# Minibinder design against a PKD domain-containing protein

The target was a PKD domain-containing protein from Bacteroidota.

Target sequence: MMKKIYYPVLFLAMCASIVACKKDEPVEIVSLSKPGQEFYYGEKVPVWAATSGDLHDVTYSWTATGGTFDGWRTQNLFENLWIAPVTPGEYTITATAKNGKNTSSRSTVMKVVRYFFDEFQDAFTTAGGGWAESNINRTLVANTDPKKSIMEFDAKDTNIPTFRRPLNVVPLKIPFSVSAEFGWKKSFRANEPITFSMIFEQPEANPSFPYLREIRWEIYPTVGGTGNNYRIRFSTAVPQIGGSEQFSENGNTAATLPKPLPLLNPVTGRLPAFAMASGAEQKITFSVDANHVFHAYVGGQLWFTSTGIKDWLAYAKATYAGFQDPVAKEFRLTIPAKQNTNATSSTVFLNSVYIVNDGSILK

Starting binder: SALIYLINLIRIIISGVEDKIIEKSYRLTLAEAKKLSKKEKEDFIKEVNAALKQFKNHPKVQKYLNKLIKDTRA

Predicted starting complex, target first:
């Protein structure tokens, strides 16, 4: 698995001072940096040509065998945005620096793939890397493993903290899979979950049919008594009768949804407990395959399946004219809010997130 | 300007190149910093300190930028 190396772009200098002076040192591009090795199609990728030598009158040109360069930025001496093409494959970008008679060129290979990933490594920063946040603090923390970074999260206040990845660059339909490597460092109170969600689009402004709203995996680091340490929930909206429906599957039973949708294949029996020690890392994966079957994996091992989404989709397609298949809109981490403004927050960390647009499970 | 040299110095350091290359960029950055007025040096050092905070977990950035502050003031 390739680590995505992403260094923040330092915003210290806003303009080059134009000074006519003699050039004593030849320019040289000593590295052409990028925030990883693989990119999602259509992604805007910040790139940086770290240059030594006499920088006073240096100019840059950028070329690529595929994709384009975003011209919205003012002319930059040593940075650009490469826009990945829609066709998966390898593309070469080249930066050329020139200061009069001296020229230096350097190239790097950009690999375009069909999956999104983030490994939260220290990298160039010009923006938040496409993640949105509400009521949450985040900190990149040093790791004893030099190939890993840890993004730590805590609640800012008593409002619900979220860390969110919009998925509107590529329409994400069923099948898909999502993997997260994560853990927690401080005690959670009973019934306080770490929540991973896939949020779906409302298919149109005023649908005359129900639609899938959310797939949610709630993980409870602390449970009162001997109960399960997780809950998986599916929720839908039903515009014709107002309100919304949801159904849940967990280690005890699947919850029955109220009208108008019938209970669709509740899971019975006890699922294995899912527990993790403070500071331990765990990998979860959930997917909806091409047959619309939900799968949940822990540590790469199949943990739970459900036909709830499958049966609901079949019912909705057969019952409602104009029914539209679900399209994912956003991946979301939710952590518990503070109990009050003076309370200490629980701490959650992420090592990686992977989202695959064909339902395959990346190991 | 000295700030452009500083940004490129930091980028060179974090790219993982050998010290020989870093030292060349360091010398040029220091030369630009030495041309600054007293007030401009204070502003430059403020930016170097901001970078030290941003890269607190990067040993080579710490090494070279702390040296840069010392040498700029000398």
């Amino acid at each position: 698995m390739m680590k995505k190396i992403y260094y923040p772009v330092l915003f210290l200098a806003m303009c080059a001072s134009i000074v006519a002076c003699k050039k004593d040192e030849p320019v040289e591009i000593v590295s052409l940096s990028k925030p990883g090795q693989e990119f999602y199609y259509g992604e805007k990728v910040p790139v940086w040509a770290a240059t030594s030598g006499d920088l006073h009158d240096v100019t840059y040109s950028w070329t690529a065998t595929g994709g384009t360069f975003d011209g919205w930025r003012t002319q930059n001496l040593f940075e650009n945005l490469w826009i990945a093409p829609v066709t998966p494959g390898e593309y070469t970008i080249t930066a050329t620096a020139k200061n009069g008679k001296n020229t230096s060129s350097r190239s790097t290979v950009m690999k375009v793939v069909r999956y999104f990933f983030d490994e939260f490594q220290d990298a160039f920063t010009t923006a938040g890397g496409g993640w949105a946040e509400s009521n949450i603090n985040r900190t990149l923390v040093a790791n004893t493993d030099p190939k890993k970074s840890i993004m730590e999260f805590d609640a800012k206040d008593t409002n619900i903290p979220t860390f969110r990845r919009p998925l509107n660059v590529v329409p994400l339909k069923i099948p898909f899979s999502v993997s997260a490597e994560f853990g927690w460092k401080k005690s959670f109170r009973a019934n306080e979950p770490i929540t991973f969600s896939m949020i779906f689009e409302q298919p149109e402004a005023n649908p005359s049919f129900p639609y899938l709203r959310e797939i949610r995996w709630e993980i409870y680091p602390t449970v009162g008594g001997t109960g399960n340490n997780y809950r998986i929930r599916f929720s839908t909206a039903v515009p014709q009768i107002g309100g919304s429906e949801q159904f849940s599957e967990n280690g005890n039973t699947a919850a029955t949804l109220p009208k108008p949708l019938p209970l669709l294949n509740p899971v019975t029996g006890r699922l294995p407990a899912f527990a993790m020690a403070s500071g331990a890392e765990q990998k979860i994966t959930f997917s909806v395959d091409a047959n619309h079957v939900f799968h949940a994996y822990v540590g790469g091992q199949l943990w739970f399946t459900s036909t709830g989404i499958k049966d609901w989709l079949a019912y909705a397609k057969a019952t409602y004219a104009g029914f539209q298949d679900p399209v994912a809109k956003e991946f979301r981490l939710t952590i518990p809010a503070k109990q009050n403004t003076n309370a200490t927050s629980s701490t959650v960390f992420l090592n990686s997130v992977y989202i695959v647009n064909d339902g395959s499970i990346l190991k | 300007s000295a700030l452009i040299y500083l940004i490129n110095l930091i980028r060179i350091i974090i790219s993982g190149v050998e010290d020989k290359i870093i030292e060349k960029s360091y010398r040029l950055t220091l030369a630009e910093a030495k041309k600054l007025s007293k007030k401009e040096k204070e502003d430059f050092i403020k930016e170097v300190n901001a970078a030290l905070k941003q890269f607190k977990n990067h040993p080579k950035v710490q090494k070279y930028l702390n040296k840069l502050i010392k040498d700029t003031r000398a």

All structures here were generated by a model, and all effects on binding were predicted from them rather than measured.

## The binder's helices and loops

Trial 1 made E23N in binder helix 2, where the glutamate had no stable contact with the target. The result was a large predicted loss, and the variant could not be placed reliably. The contacts offered no explanation.

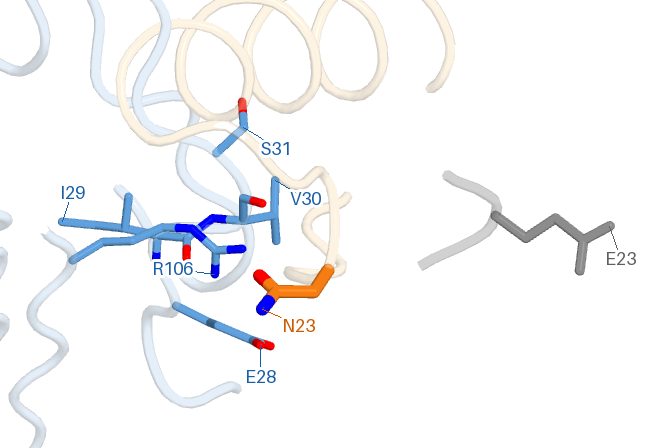
E23N overlaid on the earlier pose near target E28, V30 and S31, with the old side chain gray, the new one orange and target residues blue. These views use one predicted model apiece and draw its polar contacts as dashes; some don't hold up in repeat predictions, and the text doesn't count them.

Trial 2 tested I4G in helix 1, removing a side chain that lay against target A13 and F78. A large predicted loss followed, with no dependable binding pose. Glycine offers no side chain to bury and tends to destabilize helices, and either effect may have mattered.

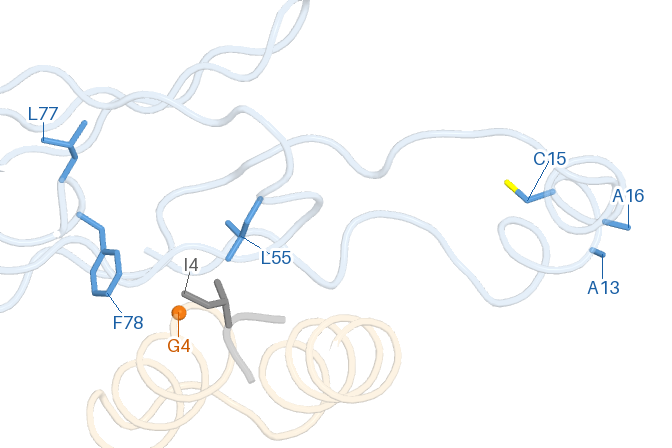
I4G with target A13, L55, L77 and F78.

Trial 3 combined Y5H+E32R. Y5, in helix 1, hydrogen-bonded to target D54 and the L55 backbone while resting against L55 and H56. E32, in helix 2, only grazed H56. The pair brought a large predicted loss and an uncertain pose. The shorter histidine may have missed tyrosine's partners, but the arginine could also have been responsible.

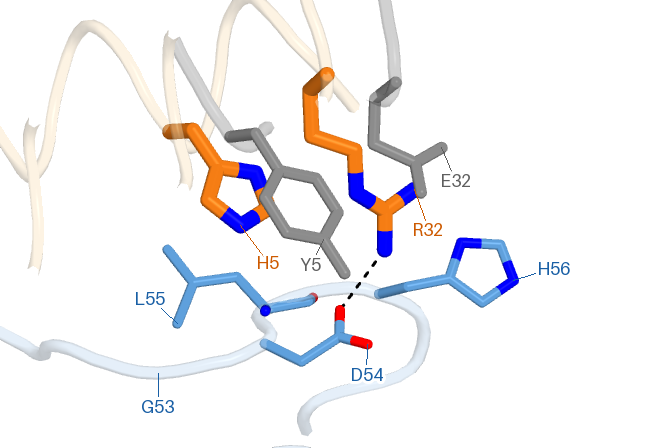
Y5H+E32R with target G53, D54, L55 and H56.

Trial 4 introduced L3F+I21R. L3, in helix 1, touched target A13, and I21, in helix 2, touched target V30. The predicted loss was large, and no clear arrangement emerged. A charge facing valine or a bulky ring facing alanine could have fitted poorly.

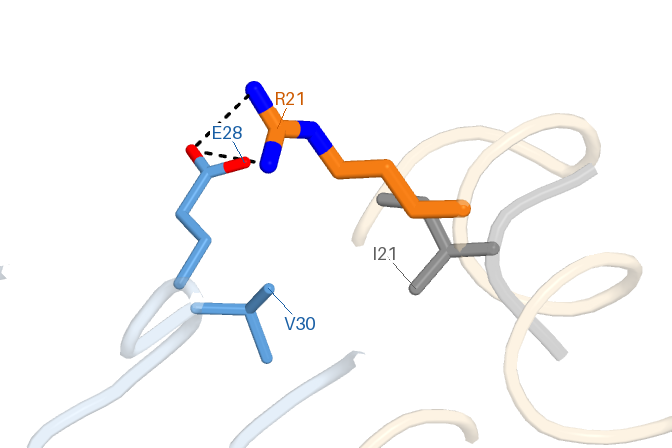
I21R with target E28 and V30.

Trial 5 made F55L at a binder loop position without lasting target contact. This gave a large predicted loss and no trustworthy pose. The interface did not explain it, though the ring might have supported the binder's own fold.

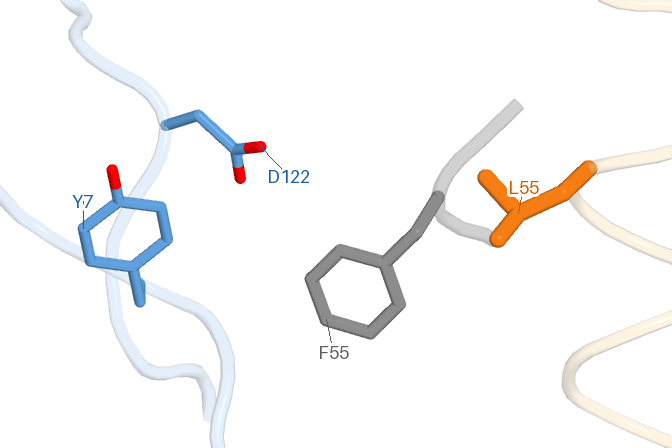
F55L overlaid on the earlier pose, with target Y7 and D122.

Trial 6 shortened an acidic side chain with E18D, in the loop between helices 1 and 2, where E18 had no regular target partner. It produced a predicted gain and became the running best. D18 also lacked a partner, but the pose moved, suggesting an indirect effect through the loop's shape.

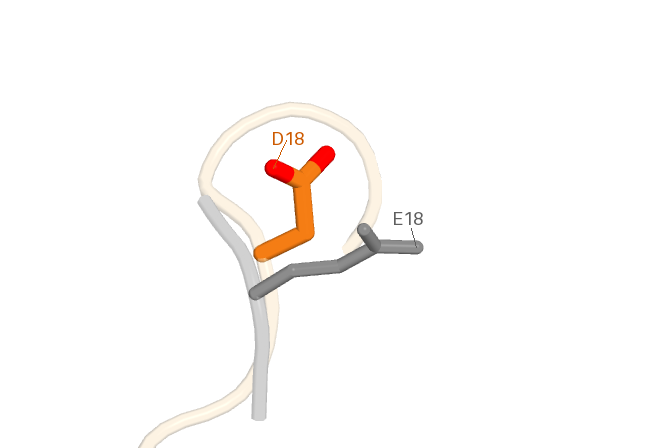
E18D, with no target residue close enough to draw.

## Around target residues 51 to 56

Trial 7 applied E32D to the new running best, in which E32 hydrogen-bonded to target H56. The outcome was a predicted loss. D32 kept no stable contact, probably because aspartate, one methylene shorter, could not reach the histidine.

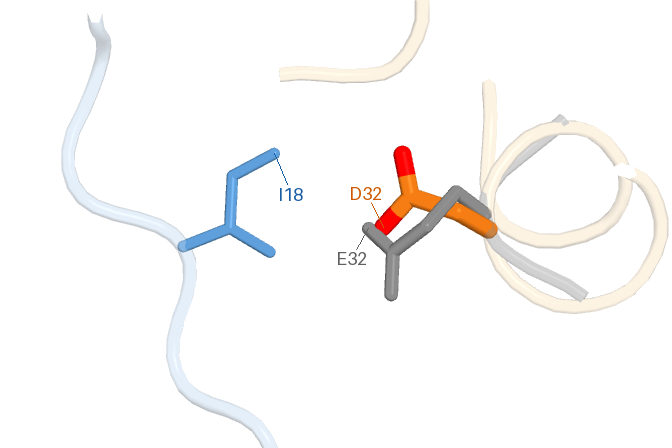
E32D with target I18, the old binder overlaid on the new pose.

Trial 8 paired N8Y+V17L. N8, in helix 1, hydrogen-bonded to the backbone of target T51 and lay against T51 and L55, while loop residue V17 touched target V30. A large predicted loss left the binder without a convincing placement. Either larger side chain could have crowded its site.

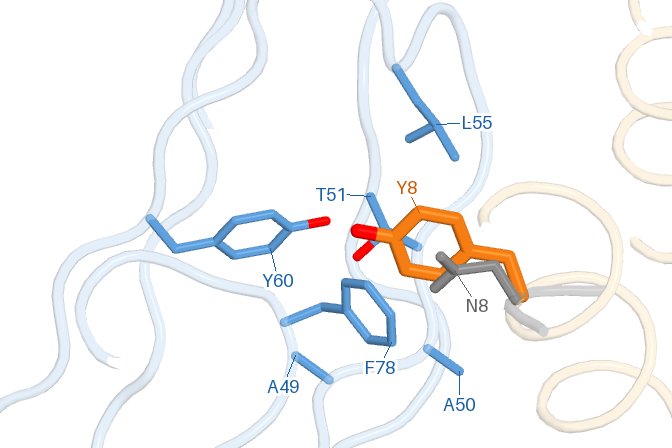
N8Y overlaid on the earlier pose, with target A50, T51, L55 and F78.

Trial 9 tested K35S in helix 2, where the lysine just brushed target H56. Predicted binding was essentially unchanged, and the running best stayed. S35 made no persistent contact, so the lysine's touch had apparently contributed little.

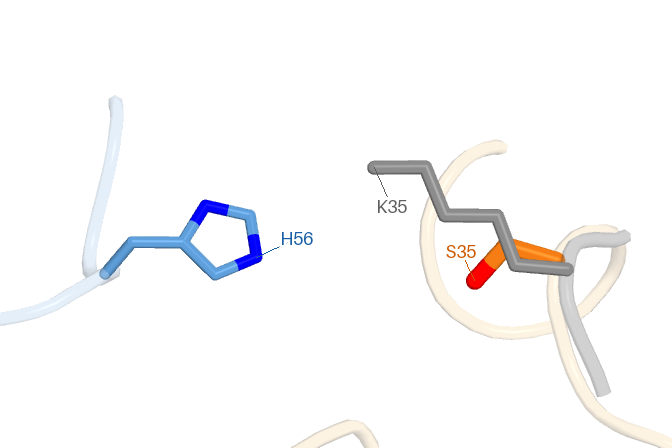
K35S with target H56.

Trial 10 made I4L, replacing the isoleucine beside target F78 with its isomer. This came out as a predicted loss. L4 reached target L55, L77 and F78, but the pose shifted and binder V17 left target V30. Extra local packing may have come at the expense of fit elsewhere.

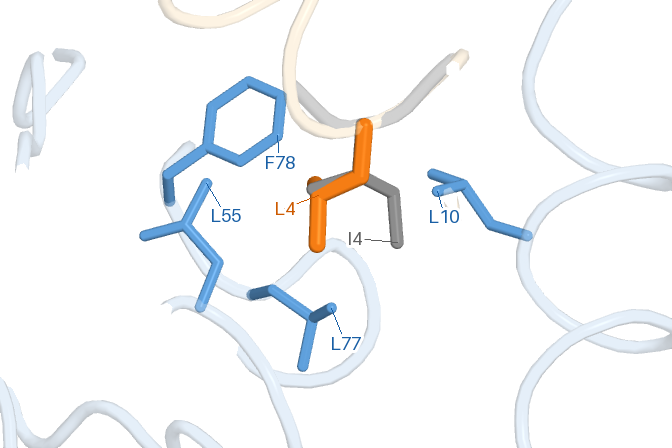
I4L with target L55, L77 and F78, the old binder overlaid on the new pose.

Trial 11 combined N8T+L28F, changing the asparagine at target T51 and L55 and the helix 2 leucine over target G53. The model returned a large predicted loss and no settled pose. Threonine may have been too short to reach the T51 backbone, or phenylalanine too bulky at G53.

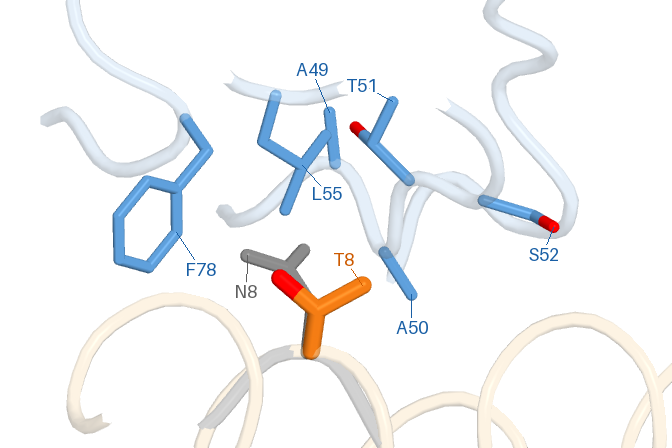
N8T overlaid on the earlier pose, with target T51, S52, L55 and F78.

Trial 12 made N8Q alone, lengthening the amide that bonded to the target's T51 backbone. With a predicted gain, it became the running best. Q8 hydrogen-bonded to target W48 and the A49 backbone, and contacted T51, L55 and F78. As the pose adjusted, binder I7 met W48, while binder R11 lost a salt bridge to target E79. Glutamine probably helped by keeping the amide chemistry while adding reach.

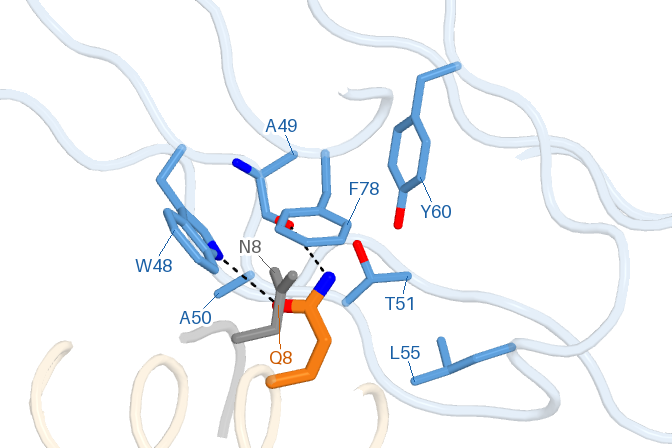
N8Q with target W48, A49, T51, L55 and F78.

Trial 13 placed a charge over target G53 with L28D, where leucine had been packed. There was no appreciable predicted gain or loss, and the mutation was not kept. D28 only skimmed target S52 and G53. In the shifted pose, binder S15 hydrogen-bonded to target S33, but I7 left W48 and Q8 lost its bonds to W48 and A49. These changes may have offset one another.

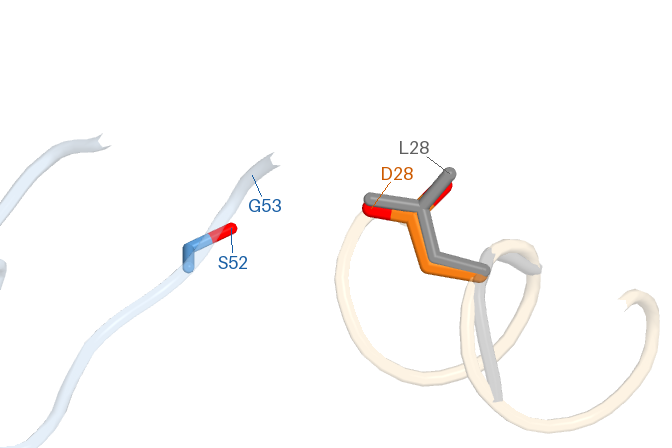
L28D with target S52 and G53, the old binder overlaid on the new pose.

## Beside target W48

Trial 14 introduced R11L+K53A. R11, in helix 1, leaned on target W48, while K53, in helix 3, had no consistent target contact. The pair earned a predicted gain and was carried forward. L11 nestled against target W48, A50 and F78, and A53 stayed out of contact. The pose moved, again costing I7 its W48 contact and Q8 its bonds to W48 and A49. Leucine plausibly suited this nonpolar patch better than an arginine without its salt bridge, although K53A may have contributed.

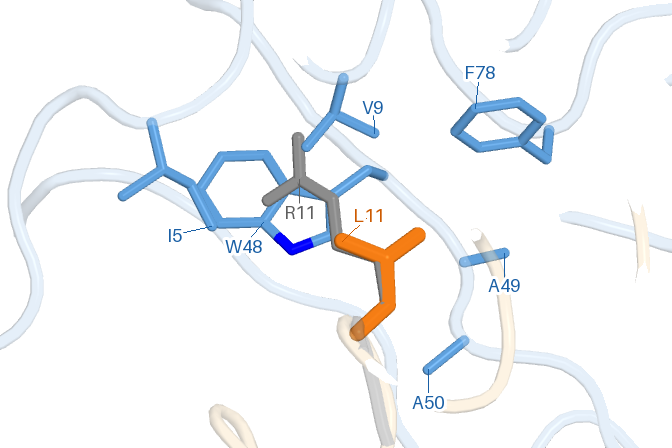
R11L with target W48, A50 and F78, the old binder overlaid on the new pose.

Trial 15 tested L11M+I14K in helix 1. L11 touched target W48, A50 and F78, whereas I14 had no steady partner in this design. The combination caused a predicted loss. The pose changed, M11 retained W48 and A50 but not F78, and K14 grazed target Y7. Flexible methionine may have filled the patch less well, but its effect could not be separated from the lysine's.

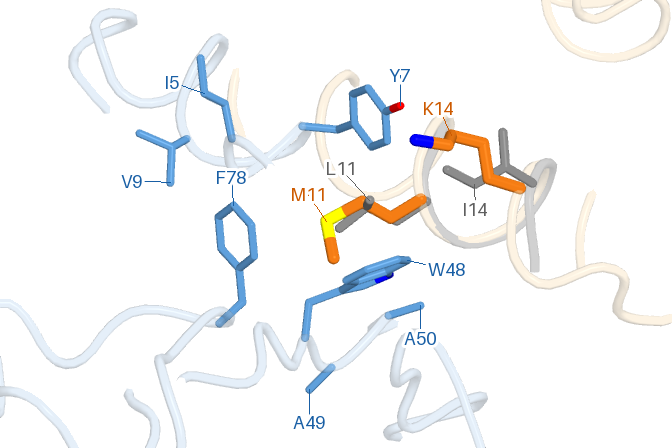
L11M+I14K with target Y7, W48, A50 and F78.

## The whole interface

The best design came from trial 14 and carried N8Q+R11L+E18D+K53A. It showed a large predicted gain over the start, with a confidently modelled interface.

Final binder: SALIYLIQLILIIISGVDDKIIEKSYRLTLAEAKKLSKKEKEDFIKEVNAALAQFKNHPKVQKYLNKLIKDTRA

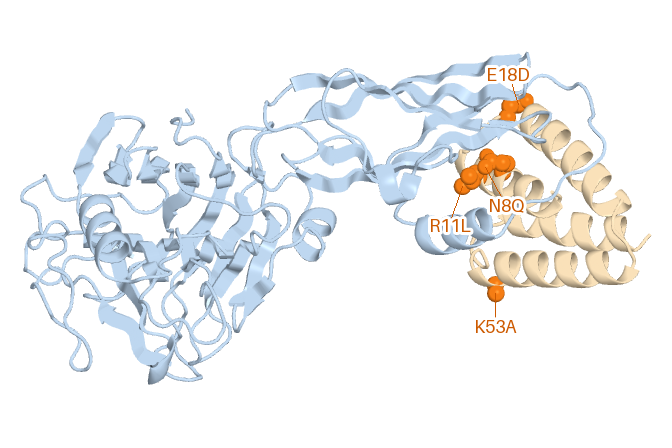
The final complex, with the target pale blue, the binder pale orange and the side chains that differ from the start as orange spheres.

The predictions favored a largely nonpolar face on binder helix 1. In the final model, binder I4 met target L55, I7 met F78, L11 met W48, A50 and F78, and I12 met V30, A50 and S52. Isoleucine was preferred to glycine or leucine at position 4. Leucine was favored at 11, though only in paired mutations, and positions 7 and 12 went untested.

Polar contacts appeared to need sufficient reach. Binder Q8, preferred to asparagine, ended up bonded to the target's T51 backbone. Binder E32, preferred to aspartate, bonded to target H56, and Y5 bonded to D54, H56 and the L55 backbone. Helix 2 also set I21 against target V30, L28 over G53, and K24 in a salt bridge with E25. Positions 28 and 35 tolerated aspartate and serine, respectively.

Away from direct contact, the predictions favored D18 and keeping E23 and F55. They also argued against Y5H+E32R, L3F+I21R, N8Y+V17L, N8T+L28F and L11M+I14K, without revealing which member of each pair to avoid.